Designing a nanobody against an Impact N-terminal domain-containing protein

The target was an Impact N-terminal domain-containing protein from unclassified candidate division Zixibacteria.

Target sequence: MTNSTDSFFTIKTVSEIEIKIKGSKFFGRAFPVKSETESDDALNLLRKKYYDATHHCFAYRIGLGNETKFRYSDAGEPSGTAGKPIYDQITGQNLTNILVVITRYFGGTKLGTGGLTHAYSESAAEAIKKAGVIQEFLTEQLLLIVDFHDYNIMERLIYKFQGKILARGVAEQNPTLAVELRKSLVSEFKNNAMESTSGRIKIESVV

Starting nanobody, numbered sequentially along the chain: QVQLQESGGGLVQAGGSLRLSCAASGNIFSNGFMGWYRQAPGKEREFVAAITSGGTALYADSVKGRFTISRDNAKNTVYLQMNSLKPEDTAVYYCASLSNGYWGQGTQVTVSS

Structure prediction before any mutation:
Amino acid sequence: MTNSTDSFFTIKTVSEIEIKIKGSKFFGRAFPVKSETESDDALNLLRKKYYDATHHCFAYRIGLGNETKFRYSDAGEPSGTAGKPIYDQITGQNLTNILVVITRYFGGTKLGTGGLTHAYSESAAEAIKKAGVIQEFLTEQLLLIVDFHDYNIMERLIYKFQGKILARGVAEQNPTLAVELRKSLVSEFKNNAMESTSGRIKIESVV
Amino acid sequence: QVQLQESGGGLVQAGGSLRLSCAASGNIFSNGFMGWYRQAPGKEREFVAAITSGGTALYADSVKGRFTISRDNAKNTVYLQMNSLKPEDTAVYYCASLSNGYWGQGTQVTVSS
Repeated sequence: MTNSTDSFFTIKTVSEIEIKIKGSKFFGRAFPVKSETESDDALNLLRKKYYDATHHCFAYRIGLGNETKFRYSDAGEPSGTAGKPIYDQITGQNLTNILVVITRYFGGTKLGTGGLTHAYSESAAEAIKKAGVIQEFLTEQLLLIVDFHDYNIMERLIYKFQGKILARGVAEQNPTLAVELRKSLVSEFKNNAMESTSGRIKIESVV
Repeated sequence: QVQLQESGGGLVQAGGSLRLSCAASGNIFSNGFMGWYRQAPGKEREFVAAITSGGTALYADSVKGRFTISRDNAKNTVYLQMNSLKPEDTAVYYCASLSNGYWGQGTQVTVSS
């Protein structure tokens, strides 16, 4: 069975690019973001730092399925010439958890609506390209309370399922492991963990 | 701006106590693990304690029995009560959202002999 419901595409890192079109400068920036608050914070910082820019046009898309949150803004450009072209670059590459901001300094010839649409679309595409597109997965976090003689078996099992150990500690007298695991693998991991420890493992799903 | 802000650090005599607080702004207060790490000069950052949204805590061996982590979900705040402090506990203490990878700026804890 495929695990398509727990995977998505996003960008690897923050990026910054500059494109000049008919005397105007377009500074494109792409940010990996996990919430609308992160997106708003990034936007506010850019507005403060580049207070002299003519426009800060943007689009973001966060989350998956029915939980998807998105917004785009022309930020004073003619309606439909900036926000939507940026957003279309995001959706056209099936990206989420991303904010793209295109900051414009006017400095020359007017571009018309078609020229603006192209400029914002191209600037967004270049910012995304520089940031790098990657596949990521929805994950679930688990707390494992492990009998101390089962510890090595659990570490090997976590590795086998490509899990990430977030922390190693103790709860009362038992070793514990805080782990992050691809969501689609959690059920099979739990079954293998119970089997490998003859039922001794205690697993808490972190809510 | 999404931030974790630590407070409560300072200078204390060995055997003393301090309580650290970590306030999360925005919607950063995770459904996953919130926790504390520390870094002494010249050393790697190390795990101290973490707590689930349901209140289950885990601790590094070096602090078990002396430190208690707790959280107040209504205030989006995580606490670290540090008792029986030793000079070896001297470090910058960082609050973290383990699931989201966010870190605070850190608060200095200095334990004198």

All structures and binding effects here were predicted by computer, and experiments might show something different.

1. The first variant was S99T in the binder's CDR3, where serine grazed target K34, Q141 and E180. It was predicted to bind worse than its parent, the starting design. No reliable complex emerged, perhaps because threonine's branched side chain fitted the loop poorly. The swap was dropped.

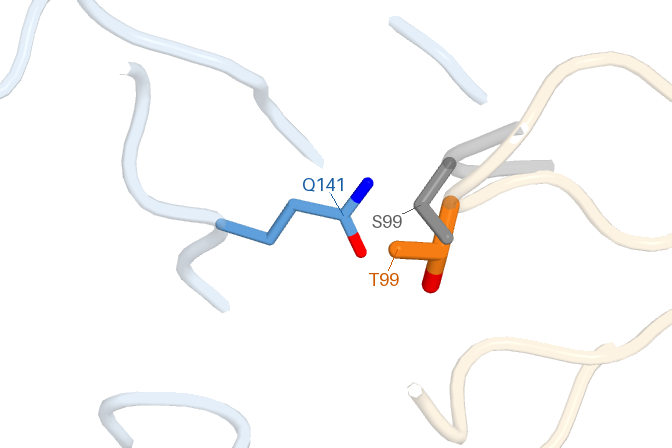
S99T near target Q141, with the old side chain gray, the new one orange and target residues blue. The close-ups each come from a single predicted structure, whose polar contacts are dashed; the text counts only contacts that most of the models share.

2. G32Y replaced a CDR1 glycine that lightly touched target Q141 and V206. The variant came out behind in the prediction and was discarded. Its placement on the target was uncertain, though a rigid ring may have been hard to fit beside binder F33, which lay in a largely hydrophobic target patch.

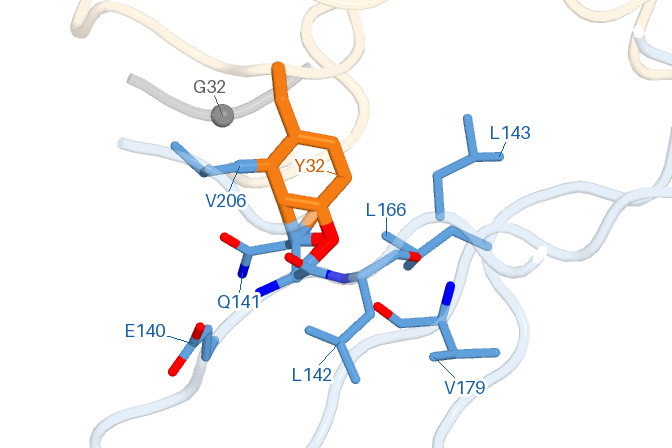
G32Y with target residues including Q141, L142, L143 and V206.

3. S53D changed a CDR2 serine that just reached V206 and V207 at the end of the target chain. The swap was predicted to strengthen binding, and this variant became the parent. D53 rested against V207, while binder T52 gained contact with target L143. The closer fit may have outweighed the drawback of placing a negative charge near target E204.

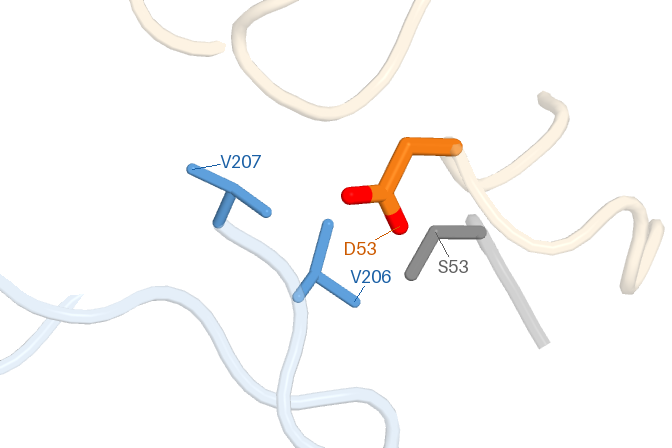
S53D beside target V206 and V207.

4. T56S/S99G shortened two binder side chains. In CDR2, T56 lay against target L143 and hydrogen-bonded to E204, while S99 now touched and hydrogen-bonded to target Q141. This was a much poorer predicted binder, with no dependable binding mode, and it was set aside. Losing threonine's methyl group or serine's hydroxyl could have mattered, but this variant alone could not separate the two.

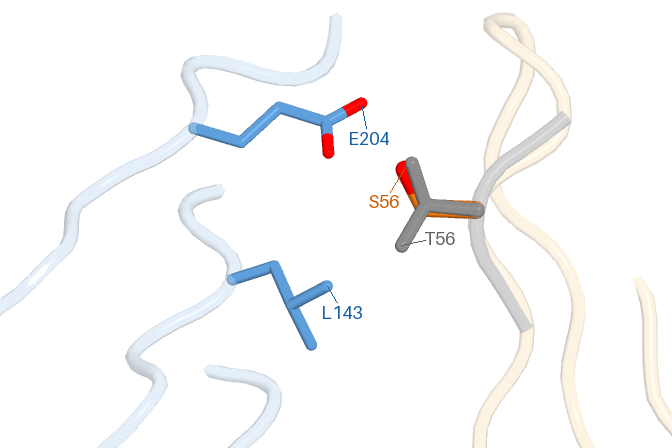
T56S with target L143 and E204.

5. F33W enlarged the CDR1 ring that nestled among target Q141, L142, L143, L166, A178 and V206. The variant was predicted to bind far worse, so phenylalanine stayed. The complex could not be modelled with confidence. Tryptophan's larger ring system was probably a poor match for a site that already surrounded phenylalanine closely.

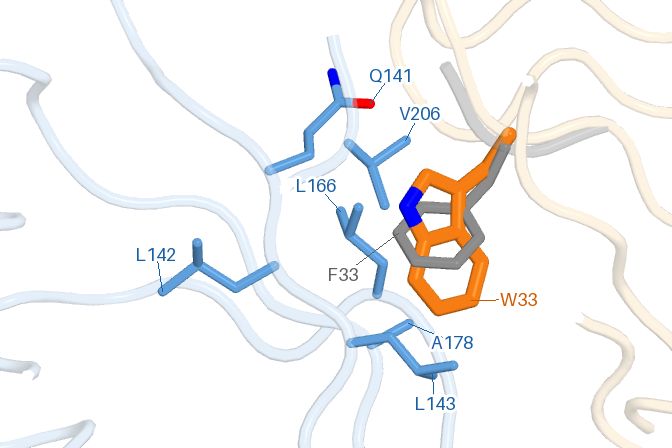
F33W among target Q141, L142, L143, L166, A178 and V206.

6. A57T altered a CDR2 alanine that only brushed target V170 and A171. It came out far behind in the prediction, without a trustworthy placement, and was dropped. Such faint contacts did not explain so large a loss, although a branched side chain might have disturbed the binder's own structure.

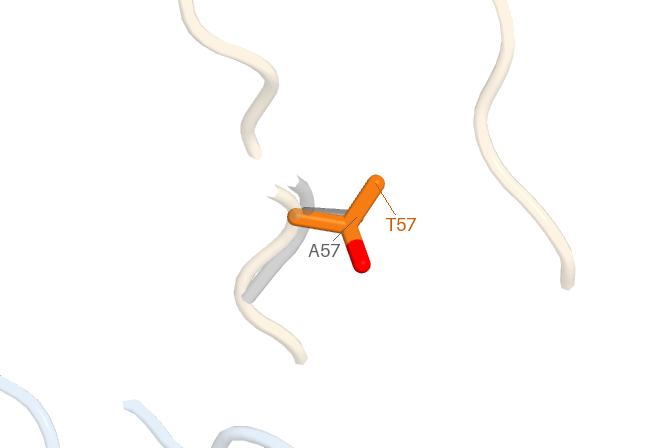
A close-up of A57T in the binder.

7. L58D/Y59L changed the next two CDR2 residues. L58 leaned on target L143 and T176, and Y59 made a backbone-to-backbone hydrogen bond with target V170. The pair was predicted to weaken binding greatly and was not kept. No convincing complex formed. Putting a charge against nonpolar L143 was a plausible cost, but the loss of tyrosine could also have contributed.

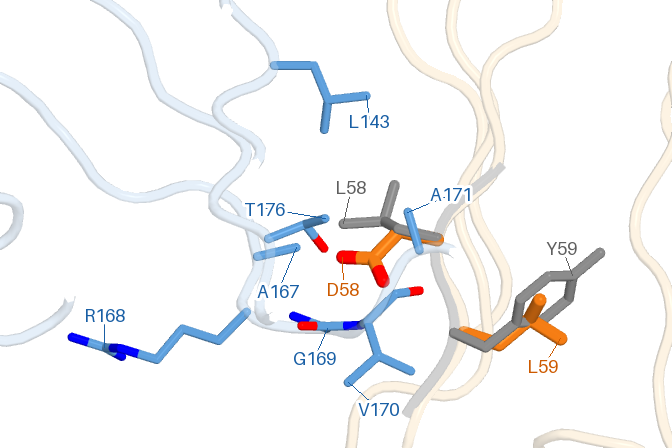
L58D/Y59L with target residues including L143, V170 and T176.

8. S99G, now on its own, removed the side chain that touched and hydrogen-bonded to target Q141. The result was a better predicted binder and became the parent. G99 only skimmed target Q141, L166 and E180, but binder L98 gained a backbone hydrogen bond to Q141. Glycine may have let CDR3 settle differently, offsetting the contacts that binder F33, F47 and L58 lost with target L166, R168 and L143, respectively. Since variant 4 had the same parent, its loss now pointed to T56S, at least in combination with G99.

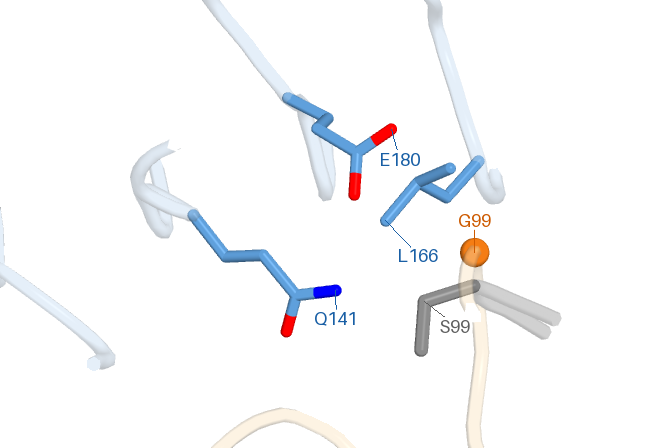
S99G with target Q141, L166 and E180.

9. S30W/G54K combined swaps in CDR1 and CDR2. Binder S30 had no consistent target contact, and G54 grazed target E204. The variant came out ahead in the prediction, and both swaps were carried forward. W30 touched target V207 only lightly, whereas K54 lay along E204 and hydrogen-bonded to the backbone of S205. A positive side chain plausibly suited the space near acidic target E204 and binder D53, but neither swap was tested alone.

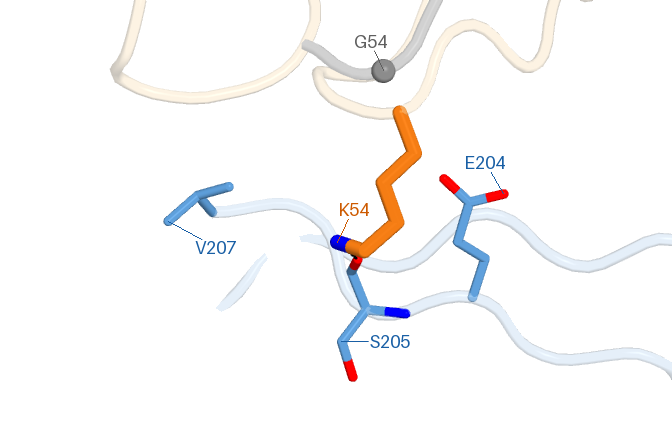
G54K with target E204, S205 and V207.

10. N27D put a charge on a CDR1 residue that hydrogen-bonded to target S35. Predicted binding was about the same, and the parent was retained. D27 kept the hydrogen bond and sat more closely against S35. Asparagine and aspartate have similar shapes and both accept hydrogen bonds, which probably made them interchangeable here.

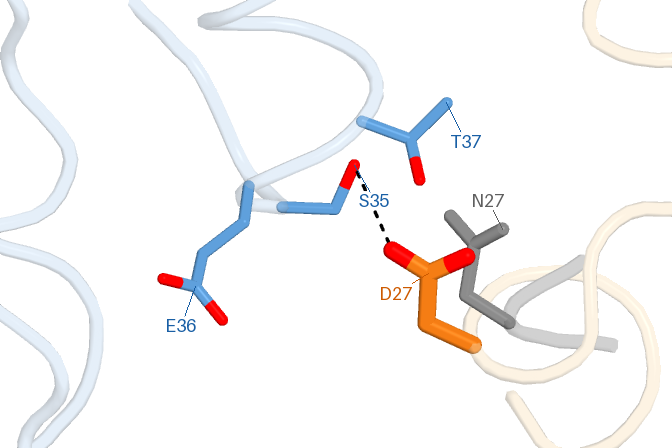
N27D beside target S35, E36 and T37.

11. G32K/Y59H replaced the binder glycine that skimmed target Q141, V206 and V207, along with the tyrosine whose backbone bonded to target V170. The variant was predicted to bind worse and was discarded. H59 preserved the backbone bond, and K32 made only faint contact with V206 and V207. Binder L58 regained target L143, but F33 lost its backbone hydrogen bond to Q141, and D53 lost both its packing and a hydrogen bond with V207. Those losses could account for the result, without showing which swap caused them.

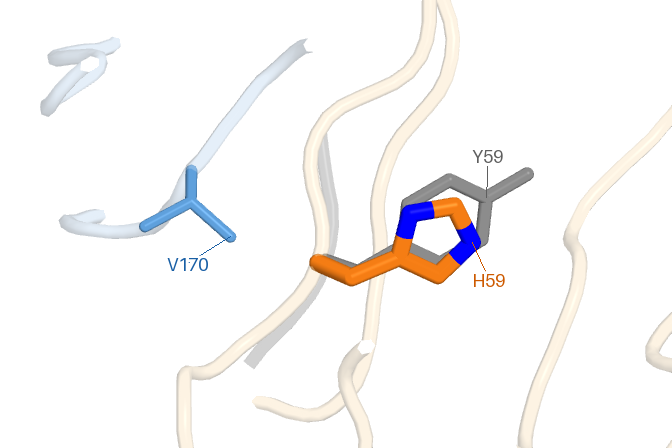
Y59H beside target V170.

12. G99Y placed a ring where the binder's glycine lightly touched target Q141, L166 and E180. The swap was predicted to weaken binding, so glycine stayed. Y99 settled against Q141, and binder L58 regained target L143. However, binder L98 lost its backbone bond to Q141 and its contact with L166, and D53 lost its bond to the V207 backbone. Together with the serine and threonine results, this suggested that a side chain at 99 hindered the loop's preferred fit.

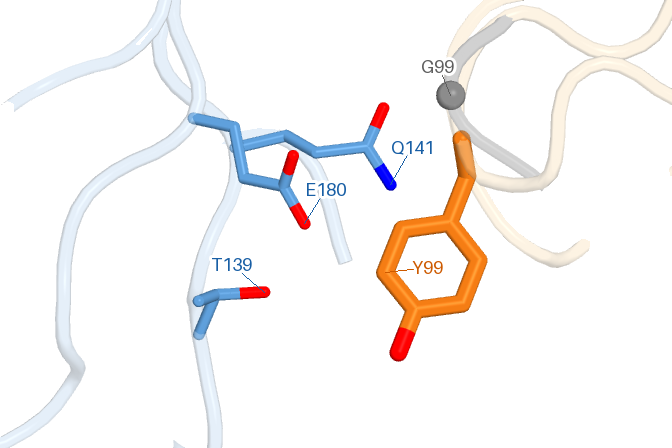
G99Y with target T139, Q141 and E180.

13. G32Q revisited the CDR1 glycine at the fringe of target Q141, V206 and V207. The variant came out roughly level in the prediction and was not adopted. Q32 lay against Q141, binder N31 gained packing and a backbone-to-backbone hydrogen bond with V207, and D53 reached V206. The contacts did not explain why no gain followed. Position 32 could apparently hold a flexible, neutral side chain, so glycine was not essential.

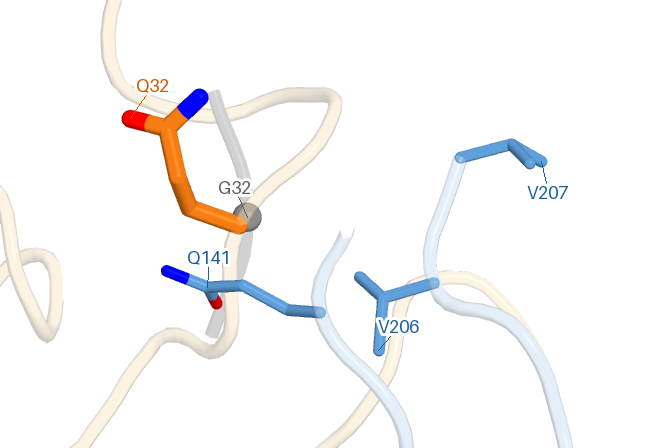
G32Q with target Q141, V206 and V207.

14. F33Y/L58F changed two hydrophobic binder residues. F33 sat among target Q141, L142, L143, A178 and V206, with its backbone bonded to Q141, while L58 rested on target T176. The variant was a far poorer predicted binder and was dropped. Its binding mode was unresolved. Tyrosine's hydroxyl may have been unwelcome among nonpolar groups, or the ring at 58 may have been too bulky.

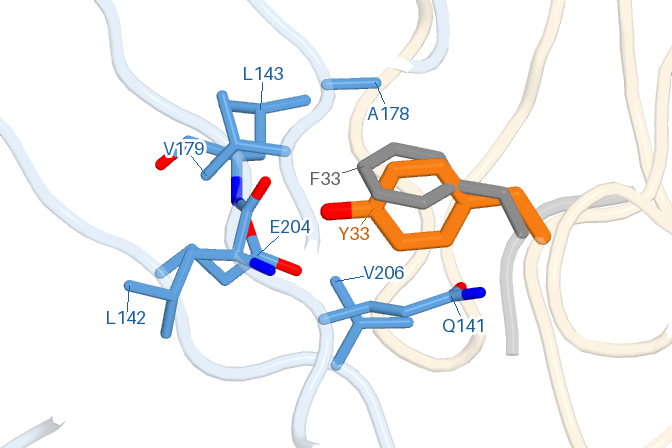
F33Y among target residues including Q141, L142, L143, A178 and V206.

15. F33Y/Y102R paired the same swap in that hydrophobic patch with replacement of a CDR3 tyrosine that hydrogen-bonded to target E38. It was predicted to bind much worse, and the parent stood. Although arginine could in principle pair with glutamate, no credible complex emerged. F33Y, shared with variant 14, was the natural suspect and fitted the F33W result, but it was never isolated.

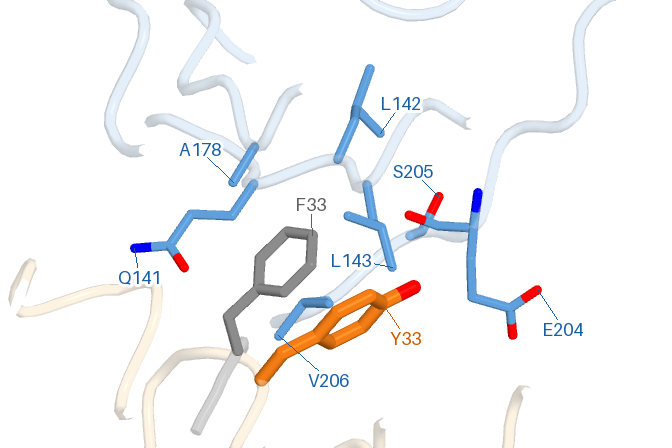
F33Y with target residues including L143, A178, E204 and V206.

16. N100S shortened a CDR3 residue that by now only brushed target K34 and Q141. Predicted binding was essentially unchanged, and the swap was not kept. S100 made a backbone hydrogen bond to K34, as N100 had in the starting design. The side chain at this position probably contributed little.

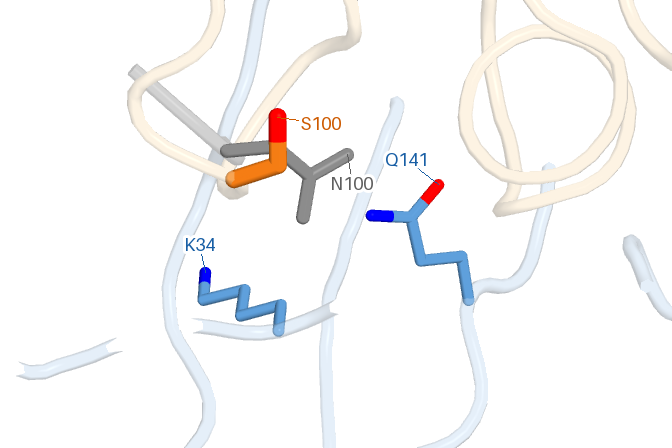
N100S with target K34 and Q141.

The best design overall was variant 9, carrying S30W/S53D/G54K/S99G. It was predicted to bind far better than the starting nanobody, although its modelled interface was only moderately certain.

Final sequence: QVQLQESGGGLVQAGGSLRLSCAASGNIFWNGFMGWYRQAPGKEREFVAAITDKGTALYADSVKGRFTISRDNAKNTVYLQMNSLKPEDTAVYYCASLGNGYWGQGTQVTVSS

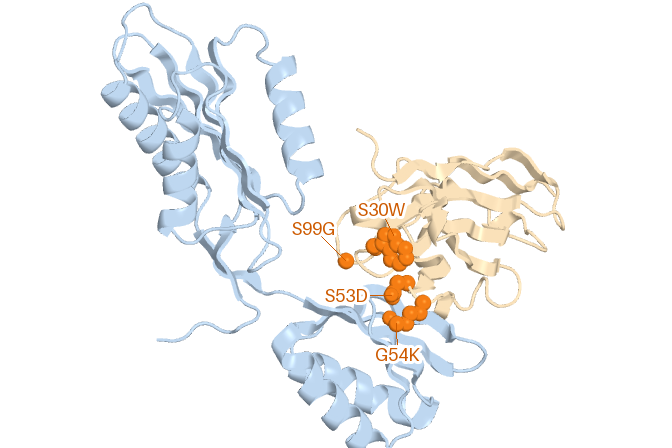
The whole final complex, with the target pale blue, the binder pale orange and side chains that differ from the start as orange spheres.

For this target, the predictions favored phenylalanine at binder position 33, seated among target Q141, L142, L143, A178 and V206. They also favored a CDR2 that gripped the end of the target chain. Binder T52 and T56 each combined nonpolar contact with target L143 and a hydrogen bond to E204, while D53 and K54 bonded to the backbones of V207 and S205. K54 arrived together with W30, so their separate contributions remained unknown. In CDR3, glycine was preferred at 99, probably because it let binder L98 bond to target Q141 while resting on L166.

Around this core, binder Y59 and framework K64 engaged target V170, with K64 also bonding to the E172 backbone. Binder F47 touched target A167, L58 touched T176, and Y102 hydrogen-bonded to E38. There was some tolerance at the edges, where binder position 27 accepted aspartate, 32 glutamine and 100 serine, all without a predicted gain.

The predictions argued against tryptophan at binder position 33, tyrosine at 32, threonine at 57, and threonine or tyrosine at 99. Tyrosine at 33 and serine at 56 were likely liabilities, though tested only in pairs. Lysine at 32 and the swaps at 58, 59 and 102 appeared only in pairs that lost ground, leaving their individual effects open. Overall, the predictions favored preserving the snug hydrophobic core and adding polar contacts along the target's terminal backbone.